Mutations of a nanobody directed at a Phaeodactylibacter YceI family protein

The site on this YceI family protein from Phaeodactylibacter sp. mixes two kinds of chemistry. Hydrophobic side chains on its loops and helix lie close to basic ones, so a binder must cover nonpolar surface without stranding charges or backbone polar groups away from water. All structures and binding effects described here are model predictions, and experiments could give different answers.

Target sequence: MNTKNLFLATICILLTNLSAISQEGFTVKDFKMTVSGTSTLHDWESEATEVVATGNLELAGVQLTGIDKLKVTVPAKRIVSSKGRIMDNKTYDALKADKYPNITFVLNKASVKESKVQATGQLTIAGKSQTVSLSATSKVNSAGNITFSGSKAIKMTDYGMEPPTALMGTIKTGDDVTIKYELTLKPNGNISGTH

Starting nanobody sequence: QVQLVESGGGLVQAGGSLRLSCAASGRPSVIITSGWFRQAPGKEREFVAAIDWIDGSKYYADSVKGRFTISRDNAKNTVYLQMNSLKPEDTAVYYCAAESISEDKQGDKSKNYWGQGTQVTVSS

In silico complex, binder last:
């Protein structure tokens, strides 16, 4: 046996082991995120028009097995309402968007069981952070993309916000806010990028 | 600056009707919310009705629901209060209020304005 051939075989085995990788990154393929609540006049709904997410997905084949280092960022001034500029401006004032331009979620820990995702992390709104628990469902699409769906109820006052008012303070926004989200991620790893 | 001028107040017998008007004038502005408030002698000013000028949503105090109707005319920058089935306890000075945004790009924030008030007296 030639020693040169033995070294080449050893190097190939070591390189194969060093190059074994899981899914590490992803791209955001699609998203829908709505924020809804109540007021003296009517229920309201706003929608995020931009969502940025980074982090790592852990996959066994096409199955999601874990998530780590997830950070989701929503620019405060990219949250828009069906009621137009006036509602948007009141939203931005409540979010203190000039001083704190981004809303962020930073994952602490996630567990994945049977398409259920249980996560804890830091939600920062208007410069104040709270530890939150999120429950989501995950679904792997035929293209290998992963869609996360869930909702979270929060109180604006827990984040040091004052619910917006109008007309001398007579028209009031309810403190309770529901965030509904759907986020579709495309893993970047060794899965074929033809899709 | 926006100026609000109320009109249509007066003396009316119980069970009667009055229609209040509130015309906005002044610098170019966009009214976003209007409302009516009232103050009886010795009492605090209280809310009566409000209208969102963008979607037309209306809100009324419980004491006037079914008897009073708020409306607006966008072309005239005018809000109305139709008061039917008037009661002596409706006797008050009625104030128009508006929240508006200046069209001259003075910033994004709205401002609140009051009218001077109009007397409504309902005799029994």
């Amino acid at each position: 046996m030639n020693t040169k051939n033995l070294f080449l075989a050893t190097i190939c085995i070591l390189l194969t082991n060093l190059s074994a990788i899981s899914q590490e990154g992803f791209t955001v393929k699609d998203f829908k995120m709505t924020v809804s609540g109540t007021s003296t006049l009517h229920d309201w709904e706003s929608e995020a028009t931009e969502v940025v997410a980074t982090g790592n997905l852990e996959l066994a084949g096409v199955q999601l097995t874990g998530i780590d280092k997830l950070k989701v960022t929503v620019p405060a001034k990219r949250i828009v309402s069906s009621k137009g500029r006036i509602m948007d401006n009141k939203t931005y004032d409540a979010l203190k968007a000039d001083k704190y331009p981004n809303i962020t979620f930073v994952l602490n820990k996630a567990s994945v069981k049977e398409s259920k995702v249980q996560a804890t992390g830091q939600l920062t709104i208007a410069g104040k952070s709270q530890t939150v628990s999120l429950s989501a469902t995950s679904k792997v699409n035929s293209a290998g993309n992963i869609t996360f769906s869930g909702s979270k109820a929060i109180k604006m006052t827990d984040y040091g916000m004052e619910p917006p008012t109008a007309l001398m303070g007579t028209i009031k926004t309810g403190d309770d806010v529901t965030i509904k989200y759907e986020l579709t991620l495309k893993p970047n790893g060794n899965i074929s990028g033809t899709h | 600056q926006v100026q609000l001028v109320e009109s249509g107040g007066g003396l009316v017998q119980a069970g009667g009707s009055l229609r209040l008007s509130c015309a906005a004038s002044g610098r170019p502005s966009v009214i976003i919310t209007s409302g009516w408030f009232r103050q009886a002698p010795g009492k605090e000013r209280e809310f009566v009705a409000a209208i969102d000028w963008i979607d037309g949503s209306k809100y009324y105090a419980d004491s006037v629901k079914g008897r009073f109707t708020i409306s607006r005319d966008n072309a005239k920058n005018t809000v109305y209060l139709q008061m039917n089935s008037l009661k002596p306890e409706d006797t008050a000075v009625y104030y128009c209020a508006a929240e508006s945004i200046s069209e001259d790009k003075q910033g994004d924030k709205s401002k609140n304005y009051w009218g001077q008030g109009t007397q409504v007296t309902v005799s029994s």

Residues are numbered sequentially along each chain, without an antibody numbering scheme. Every mutation is in the nanobody, and each candidate is built on and compared with the current lead, initially the starting design.

Following I32F in CDR1, the nanobody is predicted to bind much more strongly. Ile32 meets only the target's Ile86, whereas Phe32 also reaches Lys90 and Ala166, plausibly because its broad ring spans the gap between helix and loop. Elsewhere, binder Asp52 gains contact with target His42, and binder Lys109 forms a salt bridge with target Asp93. This candidate becomes the current lead.

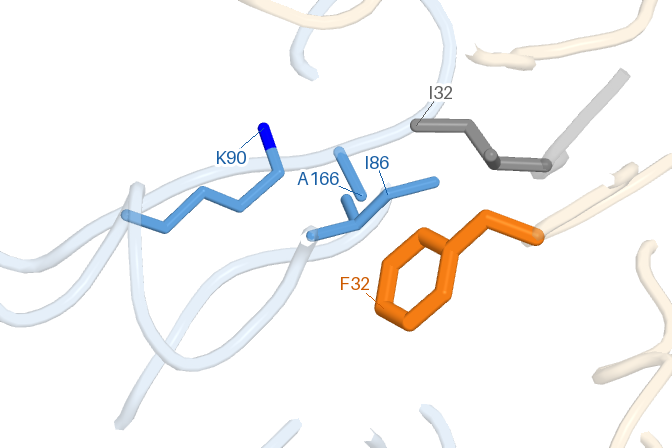
I32F beside target Ile86, Lys90 and Ala166, with the old side chain gray, the new one orange and target residues blue. In every panel, a dashed line is a polar contact in that particular model; a bond that most other predictions lack is treated as absent in the text.

Carrying K58A in CDR2, the modelled complex appears about as stable as the current lead. Both lysine and alanine only graze target Leu41, and binder Ser57 loses its contact with that leucine at no evident cost. The lysine seems dispensable, but the mutation is not kept.

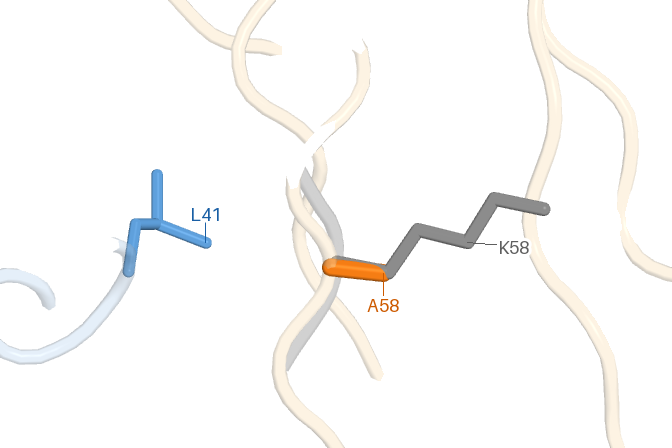
K58A with target Leu41.

Introducing N112Y in CDR3 brings a steep decline in predicted binding. Asn112 rests against target Met168 and hydrogen-bonds to its backbone. Tyrosine touches both Leu167 and Met168 but forfeits that bond, while binder Phe37 and Ser57 lose contact with Met168 and Leu41, respectively. Added nonpolar contact apparently cannot replace a well-placed amide.

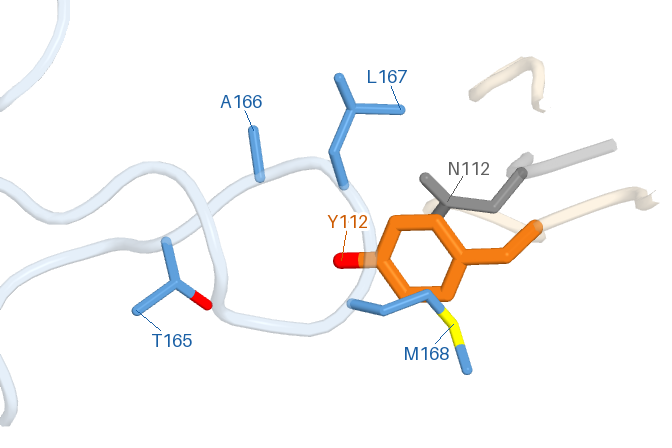
N112Y with target Thr165, Ala166, Leu167 and Met168.

With N112R, the nanobody is expected to bind far more weakly. No reliable arrangement of the complex emerges, so arginine's contacts cannot be described. Arginine can donate hydrogen bonds, but like tyrosine it is much larger than asparagine, suggesting that the place beside target Met168 needs a short polar group.

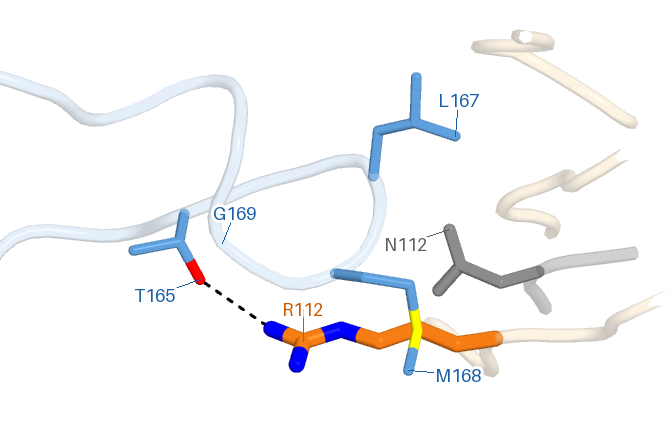
N112R with target Thr165, Leu167, Met168 and Gly169.

The complex carrying E99L in CDR3 is computed to be far less stable than the current lead. Glu99 forms a salt bridge with target Lys90, lies against Ala166 and accepts a hydrogen bond from the Leu167 backbone. Leucine can make neither polar interaction, which probably explains why the variant's placement on the target is uncertain.

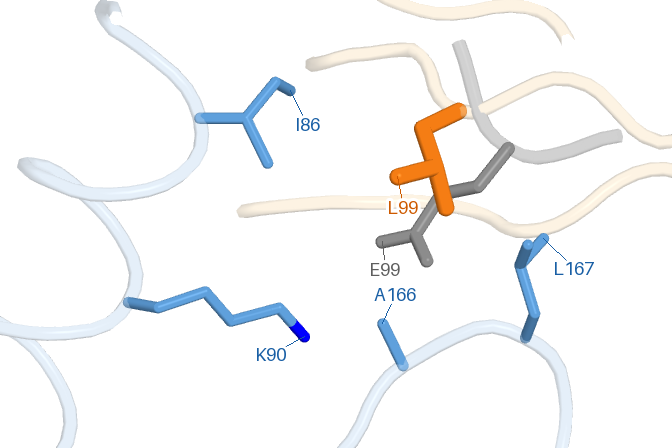
E99L with target Ile86, Lys90, Ala166 and Leu167.

Introducing F32H lowers predicted binding. Histidine keeps the contact with target Ile86 but gives up Lys90 and Ala166. Binder Val30 now touches Ile86, and the salt bridge from binder Lys109 to Asp93 disappears. The smaller, more polar ring seems a poorer match for this largely nonpolar patch.

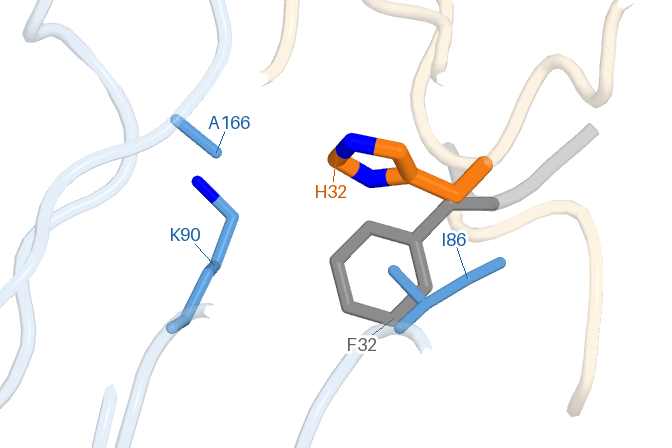
F32H with target Ile86, Lys90 and Ala166.

After D52T in CDR2, modelled binding is much weaker. Asp52 lies against target His42, hydrogen-bonds to it and pairs with the charge of Lys83. Threonine trades all this for contact with Leu41, while binder Ser57 loses His42 and Val30 gains Ile86. A neutral hydroxyl is probably a poor substitute for a carboxylate that serves both partners.

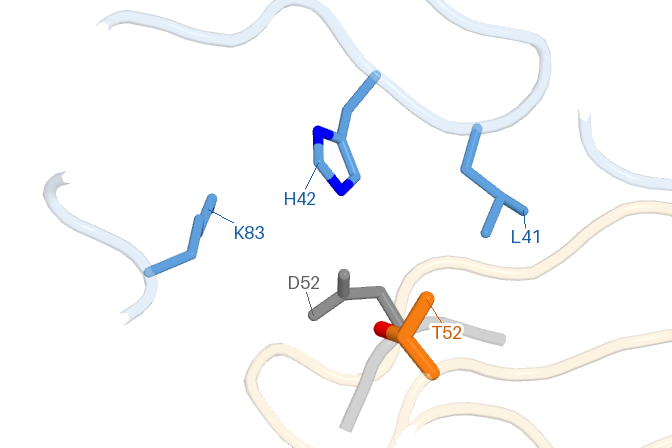
D52T with target Leu41, His42 and Lys83.

Carrying Q106S in CDR3, the complex is predicted to be roughly as stable as the current lead. Gln106 only brushes target Arg85, and serine makes no lasting contact, so little appears to be at stake. Glutamine stays.

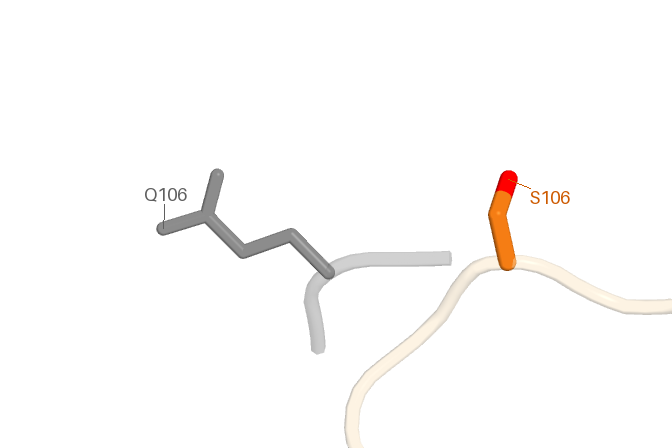
Q106S, with the old binder overlaid on the new pose and no target residue near enough to draw.

Introduce F32Y and the prediction is a decline in binding. Like histidine, tyrosine retains target Ile86 while losing Lys90 and Ala166. Since it differs from phenylalanine only by a hydroxyl, the position seems to need a wholly nonpolar ring, and aromatic character alone is not enough.

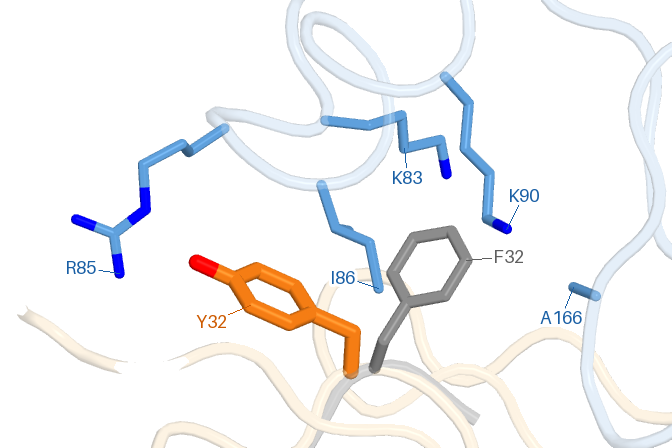
F32Y with target Lys83, Arg85, Ile86, Lys90 and Ala166.

Following S102Q in CDR3, the nanobody is expected to bind about as strongly as before. Ser102 has a backbone hydrogen bond to target Arg85, whereas Gln102 has no persistent partner. That bond seems to contribute little, perhaps because water readily replaces it. The current lead stands.

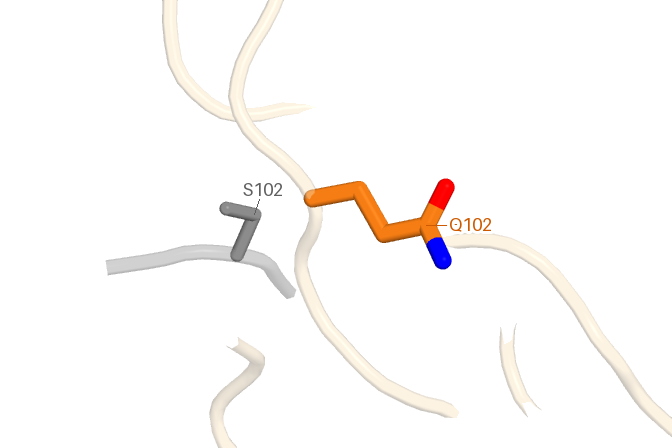
S102Q, with no target residue close enough to show.

With S34F in CDR1, the modelled complex appears less stable than the current lead. Serine and phenylalanine both make only marginal contact with target Leu167, and binder Ile101 gains contact with Arg85. These contacts do not explain the decline, although the ring may crowd the nanobody's own structure.

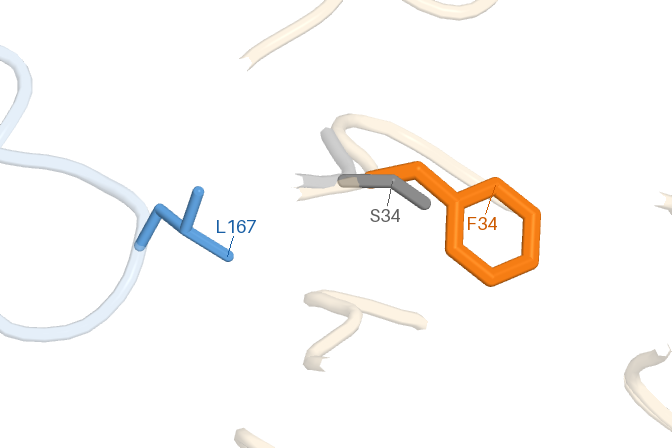
S34F with target Leu167.

Introducing D108E in CDR3 produces no real shift in predicted binding. Asp108 skims target Asn89, while Glu108 makes a backbone hydrogen bond to it, and binder Asp104 gains a salt bridge with Arg85. These polar additions may only repay the cost of displacing water, and the mutation is set aside.

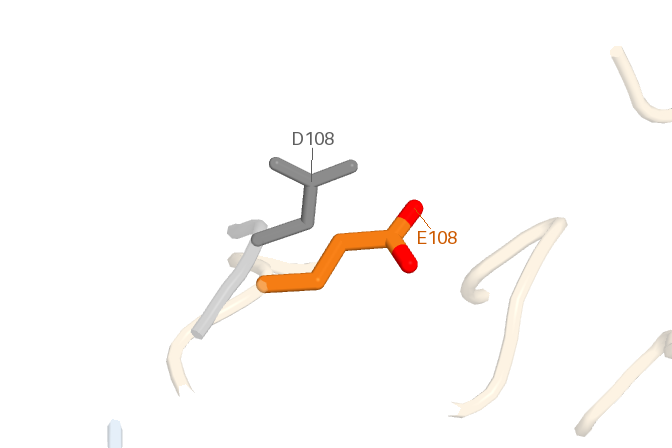
D108E, with no target residue within drawing range.

After I51Y in CDR2, the nanobody is predicted to bind more weakly. Ile51 scarcely meets target Leu41, and tyrosine has no sustained target contact. However, binder Asp52 and Ser57 no longer rest against His42, and binder Lys109 loses its salt bridge with Asp93. The effect is probably indirect, with the larger side chain displacing its neighbours.

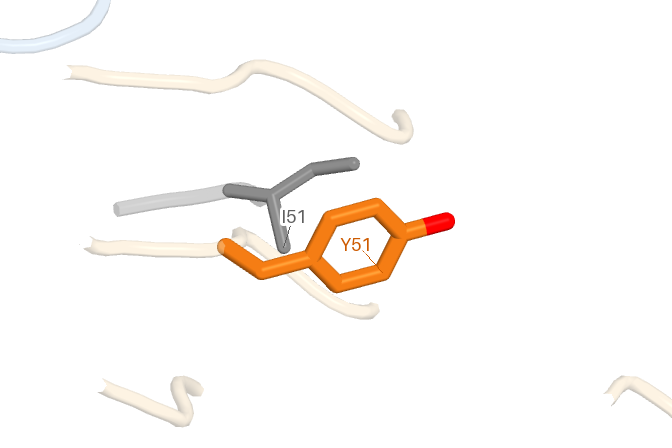
I51Y, with no target residue near enough to appear.

Carrying A50P in CDR2, the computed complex appears about as stable as the current lead. Ala50 lightly touches target Leu41, Leu167 and Ile171, whereas proline settles against Ile171. Binder Thr33 exchanges Leu167 for Ile171, binder Tyr59 hydrogen-bonds to the Thr170 backbone, and binder Ile101 reaches Arg85. The rearrangement brings no clear net gain and is not adopted.

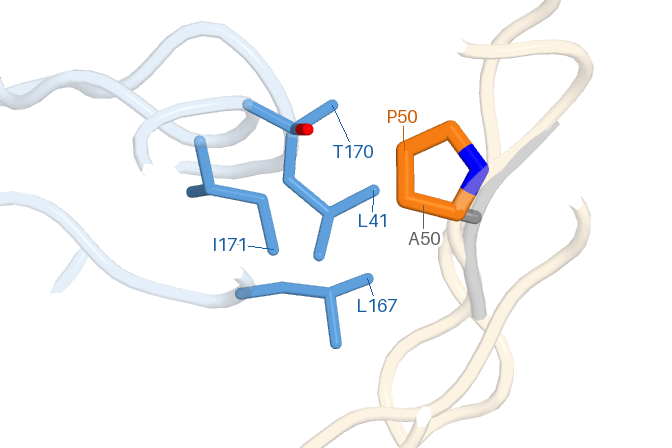
A50P with target Leu41, Leu167, Thr170 and Ile171.

Introducing F32A together with A98G in CDR3 causes a large fall in predicted binding. The complex cannot be placed with any certainty. F32A removes the ring that covers target Ile86, Lys90 and Ala166, while A98G removes a methyl group at the fringe of Leu167 and may loosen the backbone. The other position 32 variants make the ring's loss a plausible cause, but neither mutation is tested alone.

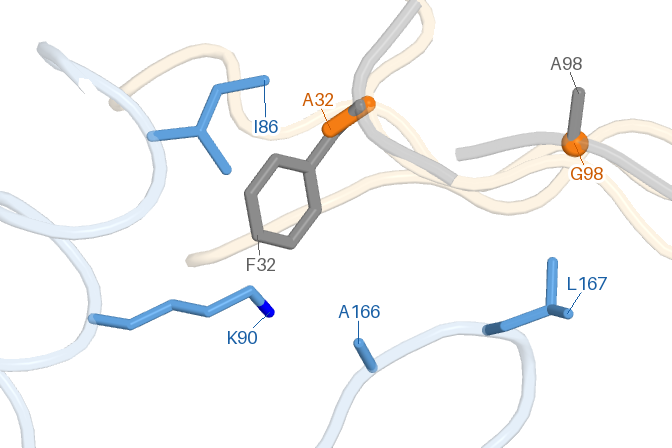
F32A and A98G overlaid on the earlier design's pose, with target Ile86, Lys90, Ala166 and Leu167.

Following S57N in CDR2 and E99F, modelled binding is far weaker. Again no dependable structure results. Ser57 normally adjoins target Leu41 and His42, and Phe99 lacks the carboxylate that engages Lys90 and the Leu167 backbone. The outcome agrees with that of E99L, but the share due to S57N is unknown.

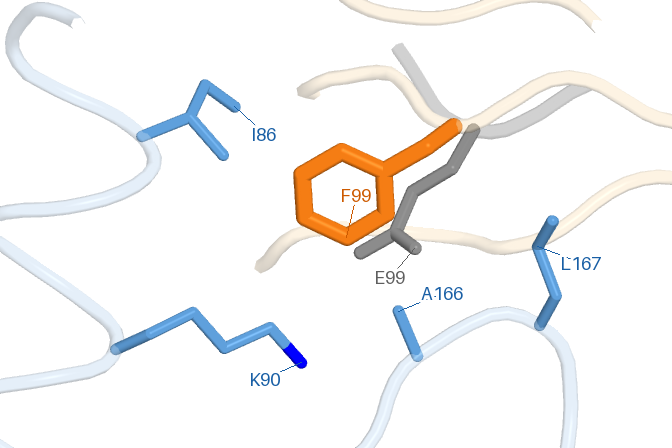
E99F with target Ile86, Lys90, Ala166 and Leu167.

With K105T in CDR3, the predicted complex appears about as stable as the current lead. Threonine gives up lysine's faint contact with target Arg85, while binder Asp108 comes to rest against Arg85 and Asn89. This stretch of the loop again seems tolerant, and the mutation is not retained.

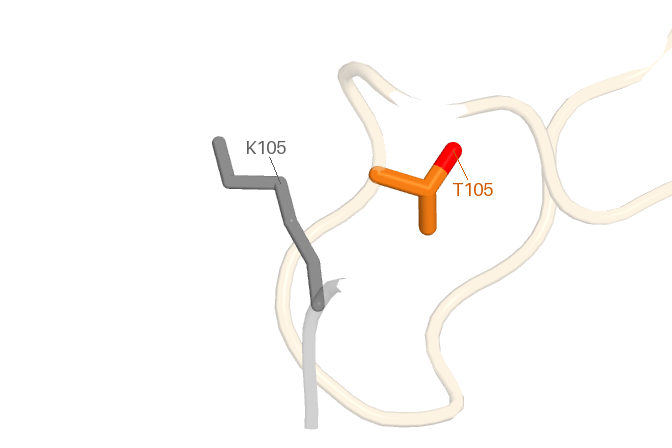
K105T, with the old binder overlaid on the new pose and no target residue near enough to draw.

Introducing T33I in CDR1 with I101E in CDR3 improves predicted binding. Thr33 contacts target Leu167, and Ile33 keeps that contact while adding Leu41, as suits a larger hydrophobic side chain between two leucines. Glu101 lies against target Ile86 just as Ile101 does. Its charge may suit the basic surroundings, though it forms no salt bridge. The gain cannot be assigned to either mutation alone, and both enter the current lead.

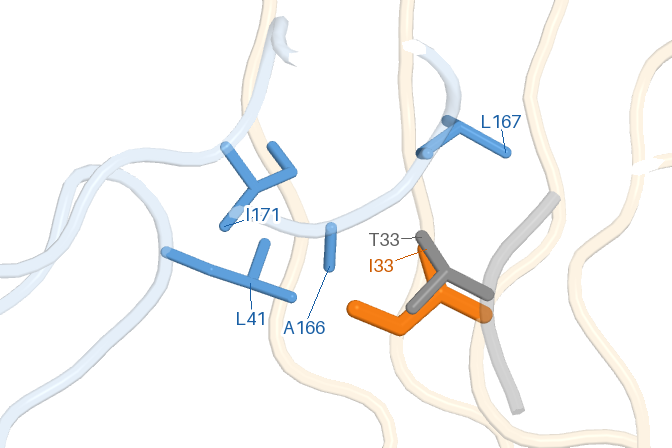
T33I with target Leu41, Ala166, Leu167 and Ile171.

The best design overall therefore carries I32F, T33I and I101E. It is predicted to bind much more strongly than the starting nanobody, with moderate confidence in the modelled interface.

Final nanobody sequence: QVQLVESGGGLVQAGGSLRLSCAASGRPSVIFISGWFRQAPGKEREFVAAIDWIDGSKYYADSVKGRFTISRDNAKNTVYLQMNSLKPEDTAVYYCAAESESEDKQGDKSKNYWGQGTQVTVSS

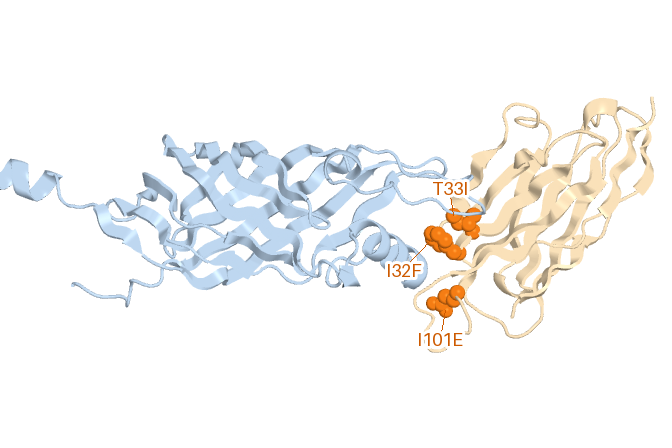
The whole final complex, with the target pale blue, the nanobody pale orange and side chains that differ from the start as orange spheres.

For this target, the predictions favor nonpolar coverage held in place by specific polar groups. Binder position 32 is best served by phenylalanine, which in the final model meets target Ile86, Met87 and Lys90. Ile33 against target Leu41 and Leu167, and Glu101 against Ile86, are supported only as a pair. Framework residues Phe37, Phe47 and Trp114 together cover target Leu167, Met168 and Thr170, although their importance is untested. The favored polar anchors are a carboxylate at binder position 52 for target His42 and Lys83, another at 99 for Lys90 and the Leu167 backbone, and a short amide at 112 for the Met168 backbone.

The predictions disfavor removing either carboxylate, enlarging Asn112, placing a polar ring at position 32, or putting bulky aromatics at 34 or 51. The mutations tried at binder positions 50, 58, 102, 105, 106 and 108 make little computed difference, even where they add a hydrogen bond or salt bridge.